The target is a UpxY family transcription antiterminator from Porphyromonas.

Target sequence: MVDERRWMVAYTKMHHERKVVERLKAQGIECFAPITREVRQWSDRKKLAEHLVVSMTIFTRVNEAERLLVLQDPSVSYYMMDRATKGLAVVPEEQIRAFRLMLACSEGPVTINPNLLAPGDQVEVMEGPLKGVVGQFANYKGKGVLSIHIEALGFASVEISAELVRSIG

Starting minibinder sequence: EPFTPEQMRRYREAEHALHEAVMASRREEVARIFAGMKDRRDRRLLRKIFAALMRRFGRDRGLEAFAQ

Predicted complex (target, then binder):
Amino acid sequence: MVDERRWMVAYTKMHHERKVVERLKAQGIECFAPITREVRQWSDRKKLAEHLVVSMTIFTRVNEAERLLVLQDPSVSYYMMDRATKGLAVVPEEQIRAFRLMLACSEGPVTINPNLLAPGDQVEVMEGPLKGVVGQFANYKGKGVLSIHIEALGFASVEISAELVRSIG
Amino acid sequence: EPFTPEQMRRYREAEHALHEAVMASRREEVARIFAGMKDRRDRRLLRKIFAALMRRFGRDRGLEAFAQ
């Protein structure tokens, strides 16, 4: 029986996230760090800056043998547990795809809210770089916010124009 | 060396038990988990995980002695 690969969340030492991902990819493990790029003003010019939206965290698509290889990395600490199932946290493929698109394509800040209580109405993004993403939309302080659920982490949110989304619920 | 399916399952059970024992501050259970882990590679991994868990969640310094 072939053990199925699933997206699981590993914690790393602070500031080692990128290097761990590089090493794991070199071992043939599909993985990424939750990095986004933002344009920042530094002195008199704009500069593209990378930053982690969740520190000390990487996402790995692994079966059990590969998971144990990840755990052998000197900068990997342990895998996230899911309190609800009392097992290892598993993130559905659809959520990972939406999250990676959000990380790659968002022009504004991407935030993680583990305890978002009122994420809004269910919508689909109809246009733009996030087209096809299904999530929840709410107005916060006059700004439209799209949130997607990430199993075990809570919600990932980005500002988006209400014109780009359509209610599906 | 590759892990056998049985070794992987045994490690996962120990890993899960270690998480629970640390969160509940159960010294005897932590000691039992490490005593039952004969493979040096498995024990080293569990010791690393234990240290990380203690840094993040631990409140009982006596638990650190069992990672030796």

Nothing here was measured: all structures and outcomes are computed predictions.

## Mutant 1: position 45

Changing leucine 45 to glutamine, in the binder's third helix, has a strongly negative predicted effect. In the starting design, our first baseline, Leu45 rests against the target's Gln72. With glutamine there, the binder can no longer be placed reliably on the target. The two side chains are similar in size, so the loss of a nonpolar surface is the likely cause.

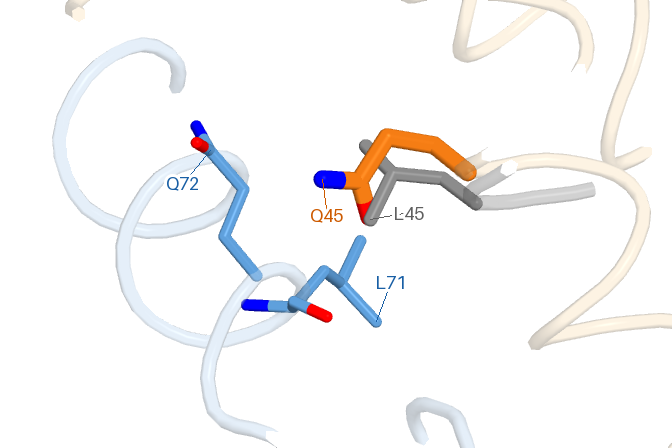
Leucine 45 to glutamine, overlaid on the baseline pose, with the old side chain in gray, the new one in orange and the target's Leu71 and Gln72 in blue. In every panel, a dashed line is a polar contact in that particular model; the discussion ignores those that don't recur across predictions.

## Mutant 2: position 15

With glutamate 15 changed to phenylalanine in the first helix, the design is predicted to bind much worse. Glu15 forms a salt bridge with the target's Arg67, and a bulky, uncharged ring cannot replace that pairing. The mutant has no trustworthy pose, so this reading rests on the old contact alone.

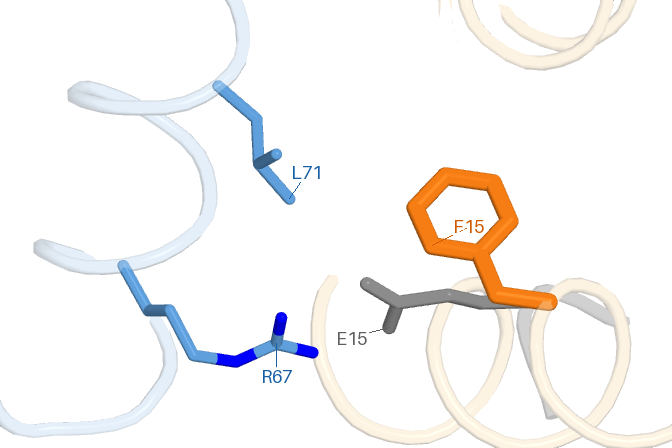
Glutamate 15 to phenylalanine, overlaid on the baseline pose beside the target's Arg67 and Leu71.

## Mutant 3: positions 8, 45 and 52

This mutant combines methionine 8 to phenylalanine, leucine 45 to tyrosine and alanine 52 to tyrosine. The predicted effect is large and negative. In the baseline, Met8 on the first helix lies against the target's Glu64, Ala65 and Leu68, while Leu45 and Ala52 on the third meet its Gln72 and Tyr78, respectively. Rigid aromatic rings may not fit these spaces, but the new complex is too uncertain to show a clash, and no single edit can be blamed.

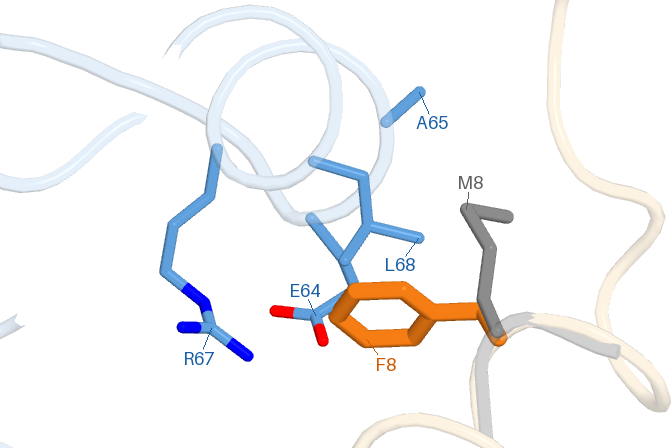
Methionine 8 to phenylalanine, superimposed on the baseline pose with the target's Glu64, Ala65, Arg67 and Leu68.

## Mutant 4: position 45

The edit of leucine 45 to glycine gives a design predicted to bind far worse. It removes the side chain that met the target's Gln72, and no convincing complex remains. Glycine also tends to destabilize helices, so the cost could come from both lost packing and a looser third helix.

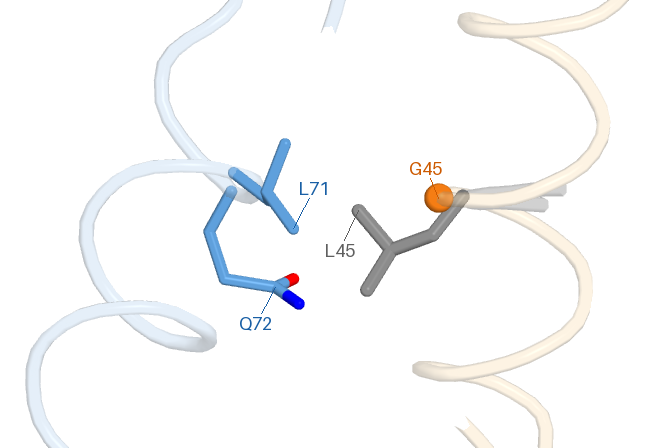
Leucine 45 to glycine, next to the target's Leu71 and Gln72.

## Mutant 5: positions 45 and 48

Here leucine 45 to glutamine is paired with lysine 48 to arginine, and the predicted effect is negative. From the third helix, Lys48 hydrogen bonds to the target backbone at Leu71, Asp73 and Val76. Arginine keeps the charge, but its broad, flat tip may not fit where lysine's compact amino group does. The drop is smaller than with Gln45 alone, however, so arginine is not clearly harmful in itself. Without a dependable pose, the difference stays unexplained.

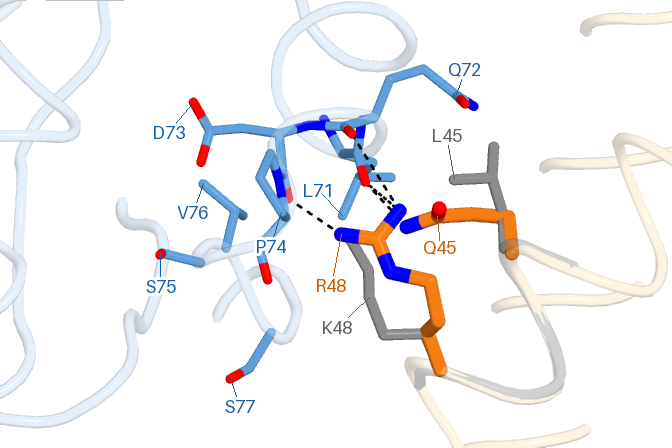
Lysine 48 to arginine and leucine 45 to glutamine, along the target stretch from Leu71 to Ser77.

## Mutant 6: positions 15 and 56

A design carrying glutamate 15 to glutamine and arginine 56 to proline is predicted to bind much worse. Glutamine keeps the shape of Glu15 but lacks the charge that pairs with the target's Arg67. Arg56 leans on the target's Tyr11, and proline would give up that reach and could distort the third helix. The binder's placement becomes uncertain, and either edit could be responsible.

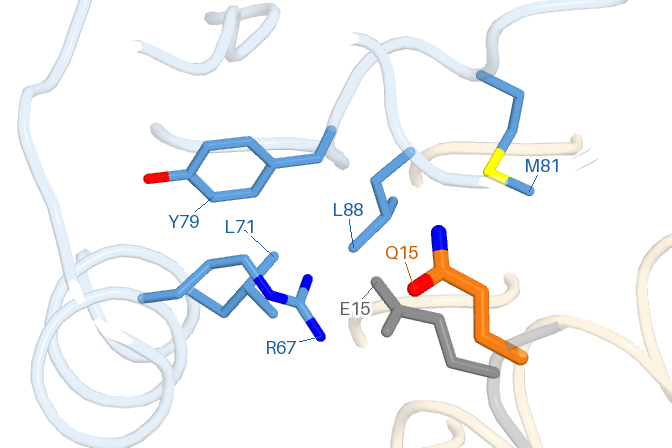
Glutamate 15 to glutamine, overlaid on the baseline pose among the target's Arg67, Leu71, Tyr79, Met81 and Leu88.

## Mutant 7: position 48

For lysine 48 to methionine, the predicted effect is strongly negative. Methionine is also long and flexible, but it has no amino group to donate hydrogen bonds to the target backbone at Leu71, Asp73 and Val76. This edit alone leaves the binder without a well-defined position, which suggests that the lysine's charged tip acts as an anchor.

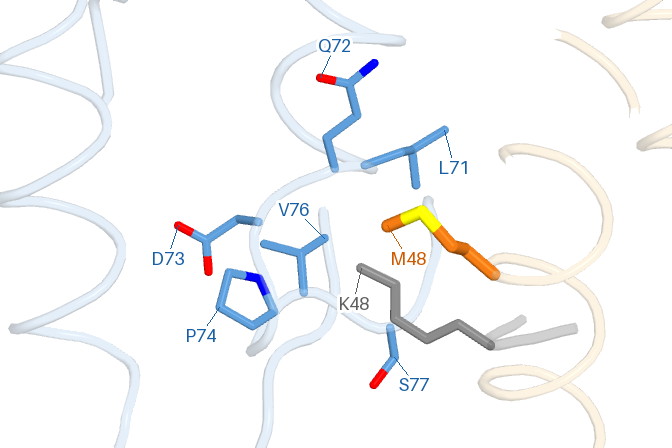
Lysine 48 to methionine, with target residues including Leu71, Asp73 and Val76.

## Mutant 8: positions 8 and 12

Two edits in the first helix, methionine 8 to isoleucine and arginine 12 to glutamate, give a mutant predicted to bind worse. Shorter, branched isoleucine may not follow the target surface over Glu64, Ala65 and Leu68 as methionine does. Arg12 only grazes the target's Glu64 and Arg67, but reversing its charge could introduce repulsion from the former. The pose is too doubtful to separate these possibilities.

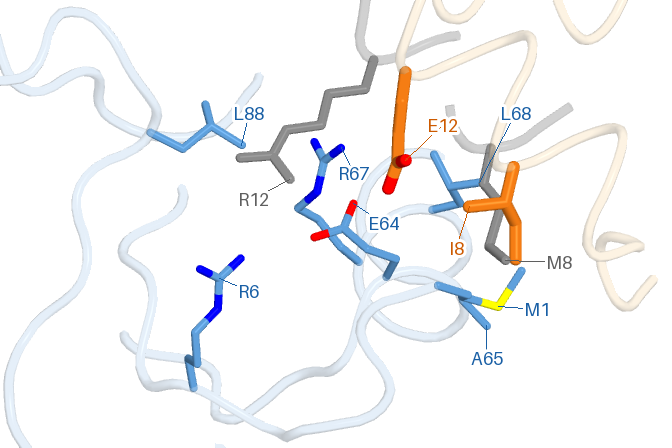
Methionine 8 to isoleucine and arginine 12 to glutamate, with target residues including Glu64, Ala65, Arg67 and Leu68.

## Mutant 9: positions 3 and 48

Phenylalanine 3 to glutamate, together with lysine 48 to tyrosine, has a negative predicted effect. Phe3, in the binder's opening loop, covers the target's Leu68, a poor partner for a carboxylate. Tyrosine, meanwhile, is unlikely to reproduce the hydrogen bonds of Lys48. No reliable complex emerges, and the old contacts do not explain why this pair costs less than Met48 alone.

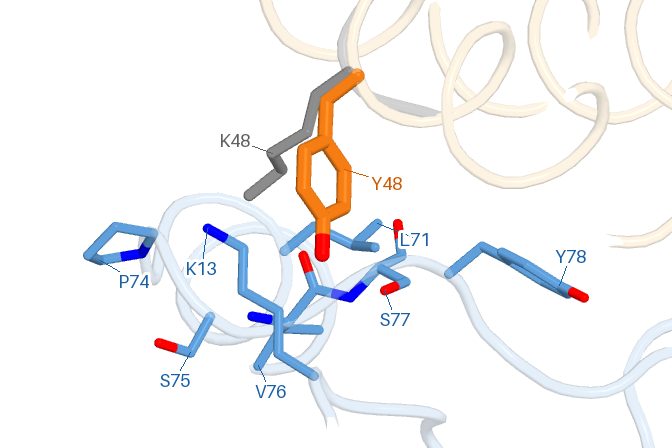
Lysine 48 to tyrosine, superimposed on the baseline pose with the target's Lys13, Leu71 and Pro74 through Tyr78.

## Mutant 10: position 16

When histidine 16 is changed to isoleucine in the first helix, the design is predicted to bind far better. His16 sits against the target's Met81 and Lys86. Ile16 keeps the contact with Met81 and meets Gly87 in place of Lys86, while the binder's Arg12 now settles against the target's Leu88. A nonpolar side chain probably suits the methionine better than a polar ring does, and may let the helix sit more snugly against this loop. The mutant becomes the baseline.

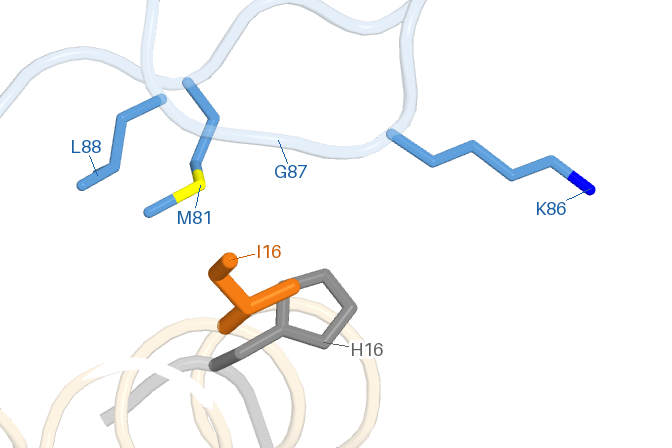
Histidine 16 to isoleucine, beside the target's Met81, Lys86, Gly87 and Leu88.

## Mutant 11: positions 15, 45 and 56

On the Ile16 baseline, the edits are glutamate 15 to lysine, leucine 45 to tyrosine and arginine 56 to glutamate. Their predicted effect is sharply negative. Lysine puts a positive charge where Glu15 paired with the target's Arg67. In this baseline Leu45 touches the target's Leu71 and Gln72, and Arg56 its Tyr78, so packing may suffer too. Charge repulsion is a plausible contributor, but with combined edits and no credible pose its share is unknown.

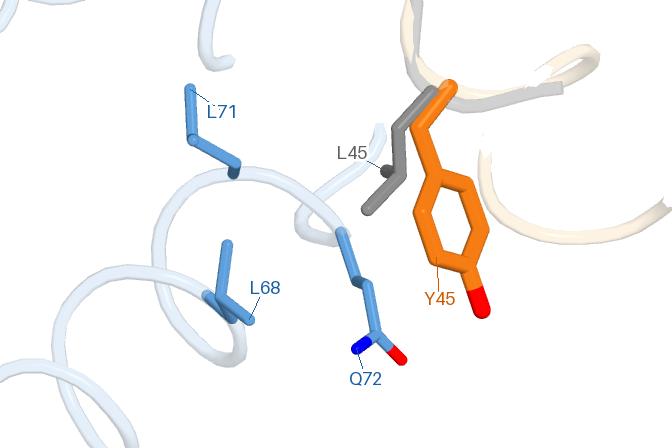
Leucine 45 to tyrosine, overlaid on the baseline pose near the target's Leu68, Leu71 and Gln72.

## Mutant 12: positions 15, 20 and 53

With glutamate 15 to aspartate, glutamate 20 to aspartate and leucine 53 to arginine, the design is predicted to bind much worse. Asp15 retains the salt bridge to the target's Arg67, while Asp20, also on the first helix, loses a marginal contact with its Lys86. On the third helix, Arg53 lies against the target's Tyr78 as leucine did, and adds a hydrogen bond to the backbone of its Ser77.

Elsewhere, Lys48 gains a contact with the target's Gln72, but the binder's Tyr11 and Leu45 both lose the target's Leu71, and Arg12 loses its Leu88. The added contacts apparently fail to make up for the lost packing, though we cannot tell which edit causes that loss.

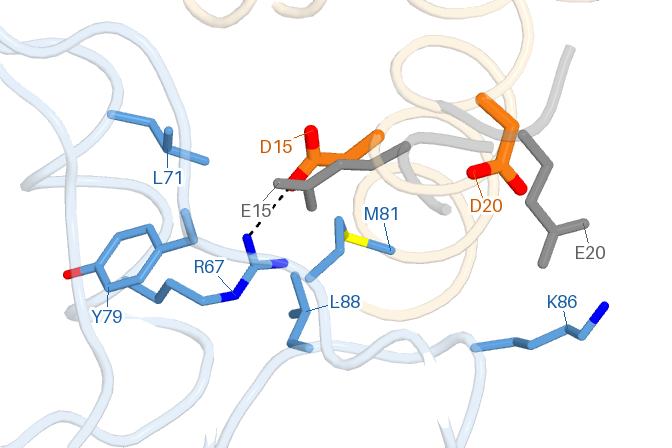
Glutamate 15 to aspartate and glutamate 20 to aspartate, with target residues including Arg67, Leu71, Met81 and Lys86.

## Mutant 13: positions 11 and 52

Tyrosine 11 to phenylalanine and alanine 52 to phenylalanine together have an essentially neutral predicted effect. On the binder's first helix, Phe11 keeps the contact with the target's Leu68 but loses its Leu71, as does the binder's Leu45. Phe52 touches the target's Ser77 and Tyr78, like the baseline alanine, and also reaches the target's own Tyr11. Gains and losses may cancel. Neither edit is carried forward from this mutant.

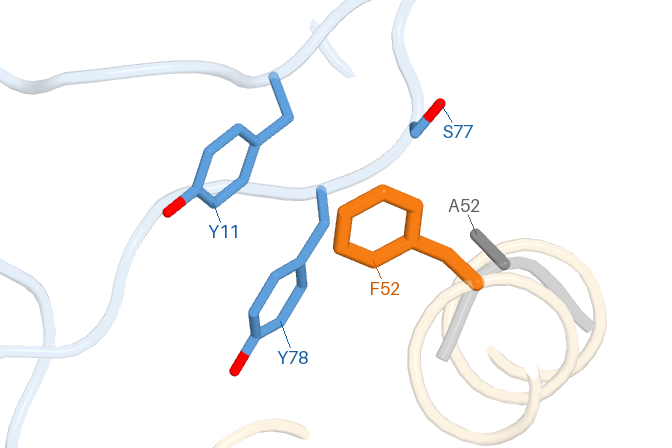
Alanine 52 to phenylalanine, with the target's Tyr11, Ser77 and Tyr78.

## Mutant 14: positions 49 and 66

The mutant with isoleucine 49 to leucine and phenylalanine 66 to valine is predicted to bind better. Ile49, in the third helix, touches the target's Leu71 and Tyr78, whereas Leu49 touches only Tyr78. Position 66, in the fourth helix, makes no consistent contact with the target before or after. The contacts do not explain the gain. Both edits enter the baseline alongside Ile16.

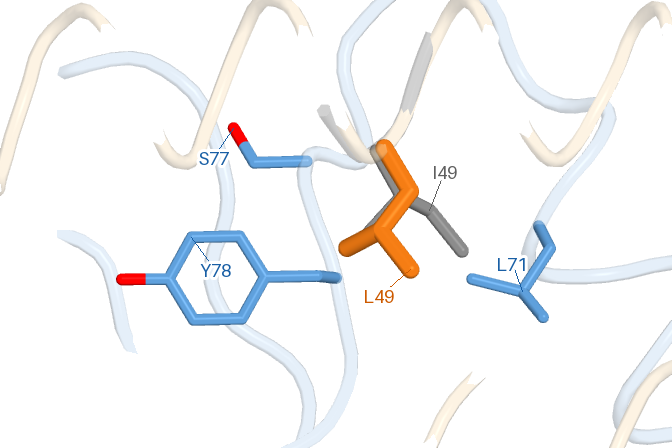
Isoleucine 49 to leucine, near the target's Leu71, Ser77 and Tyr78.

## Mutant 15: positions 11, 42 and 49

This mutant carries tyrosine 11 to phenylalanine, aspartate 42 to leucine and leucine 49 back to isoleucine, and the predicted effect is positive. In the current baseline the binder's Tyr11 meets only the target's Leu71, while Phe11 spans its Leu68 and Leu71. Ile49 regains the target's Leu71 and keeps its Tyr78. Position 42, in the third helix, has no lasting target contact with either side chain.

Fuller coverage of the target's leucines could account for the gain, but Phe11 also appeared in a neutral mutant, and an indirect effect of Leu42 is possible. All three edits pass into the baseline together.

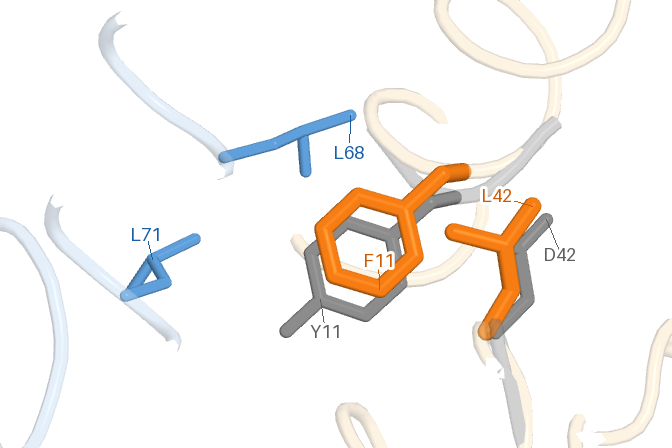
Tyrosine 11 to phenylalanine and aspartate 42 to leucine, with the target's Leu68 and Leu71.

## Mutant 16: position 15

Changing glutamate 15 to arginine yields a design predicted to bind far worse. The salt bridge partner of the target's Arg67 becomes a like charge, and the binder no longer has a reliable pose. Loss of the bridge, probably compounded by repulsion, is the simplest reading. The baseline keeps Glu15.

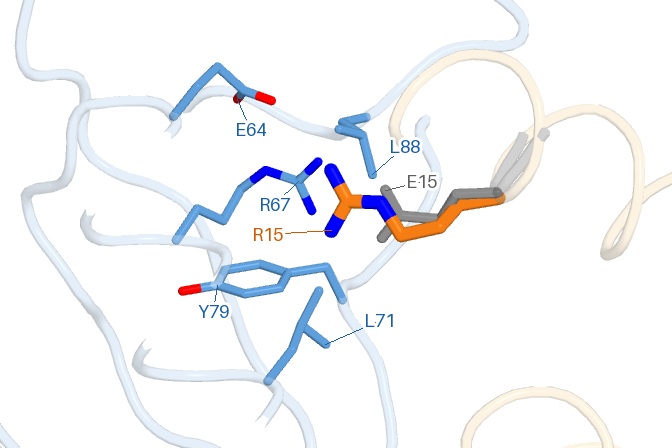
Glutamate 15 to arginine, superimposed on the baseline pose with the target's Glu64, Arg67, Leu71, Tyr79 and Leu88.

## The resulting design and its interface

The best design overall is mutant 15, which has a confidently modelled interface and is predicted to bind far better than the start. It differs from the start by tyrosine 11 to phenylalanine, histidine 16 to isoleucine, aspartate 42 to leucine and phenylalanine 66 to valine.

Final sequence: EPFTPEQMRRFREAEIALHEAVMASRREEVARIFAGMKDRRLRRLLRKIFAALMRRFGRDRGLEAVAQ

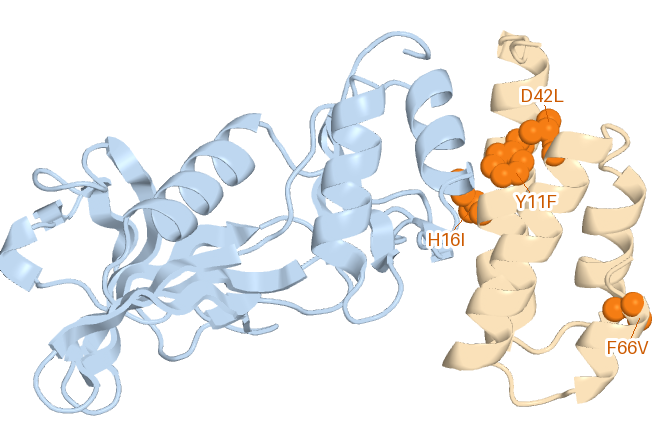
The whole final complex, with the target in pale blue, the binder in pale orange and the side chains that differ from the start as orange spheres.

Against this target, the predictions favor polar anchors set within nonpolar packing. The anchors are binder Glu15, paired with the target's Arg67, and binder Lys48, hydrogen bonded to the target backbone at Leu71, Asp73 and Val76. Nonpolar side chains are favored at binder positions 16 and 45, with isoleucine against the target's Met81 and Gly87 and leucine against its Leu71 and Gln72. Ile16 is the only gain traced to a single edit.

Around these, the binder's Phe3, Met8 and Phe11 cover the target's Leu68, and its His19, Ile49, Ala52 and Leu53 gather around the target's Tyr78. Binder Arg12 rests on the target's Leu88 and forms a salt bridge with its Glu64. Preferences here are less certain, since none of these positions is edited alone, though position 52 appears to have room for phenylalanine. Leu42 and Val66 accompany gains without a clear role at the interface.

The predictions argue against removing or reversing the charge at position 15, giving up the lysine's amino group at 48, or putting glutamine or glycine at 45. They also suggest that an extra hydrogen bond is a poor trade for packing against the target's Leu71 and Leu88.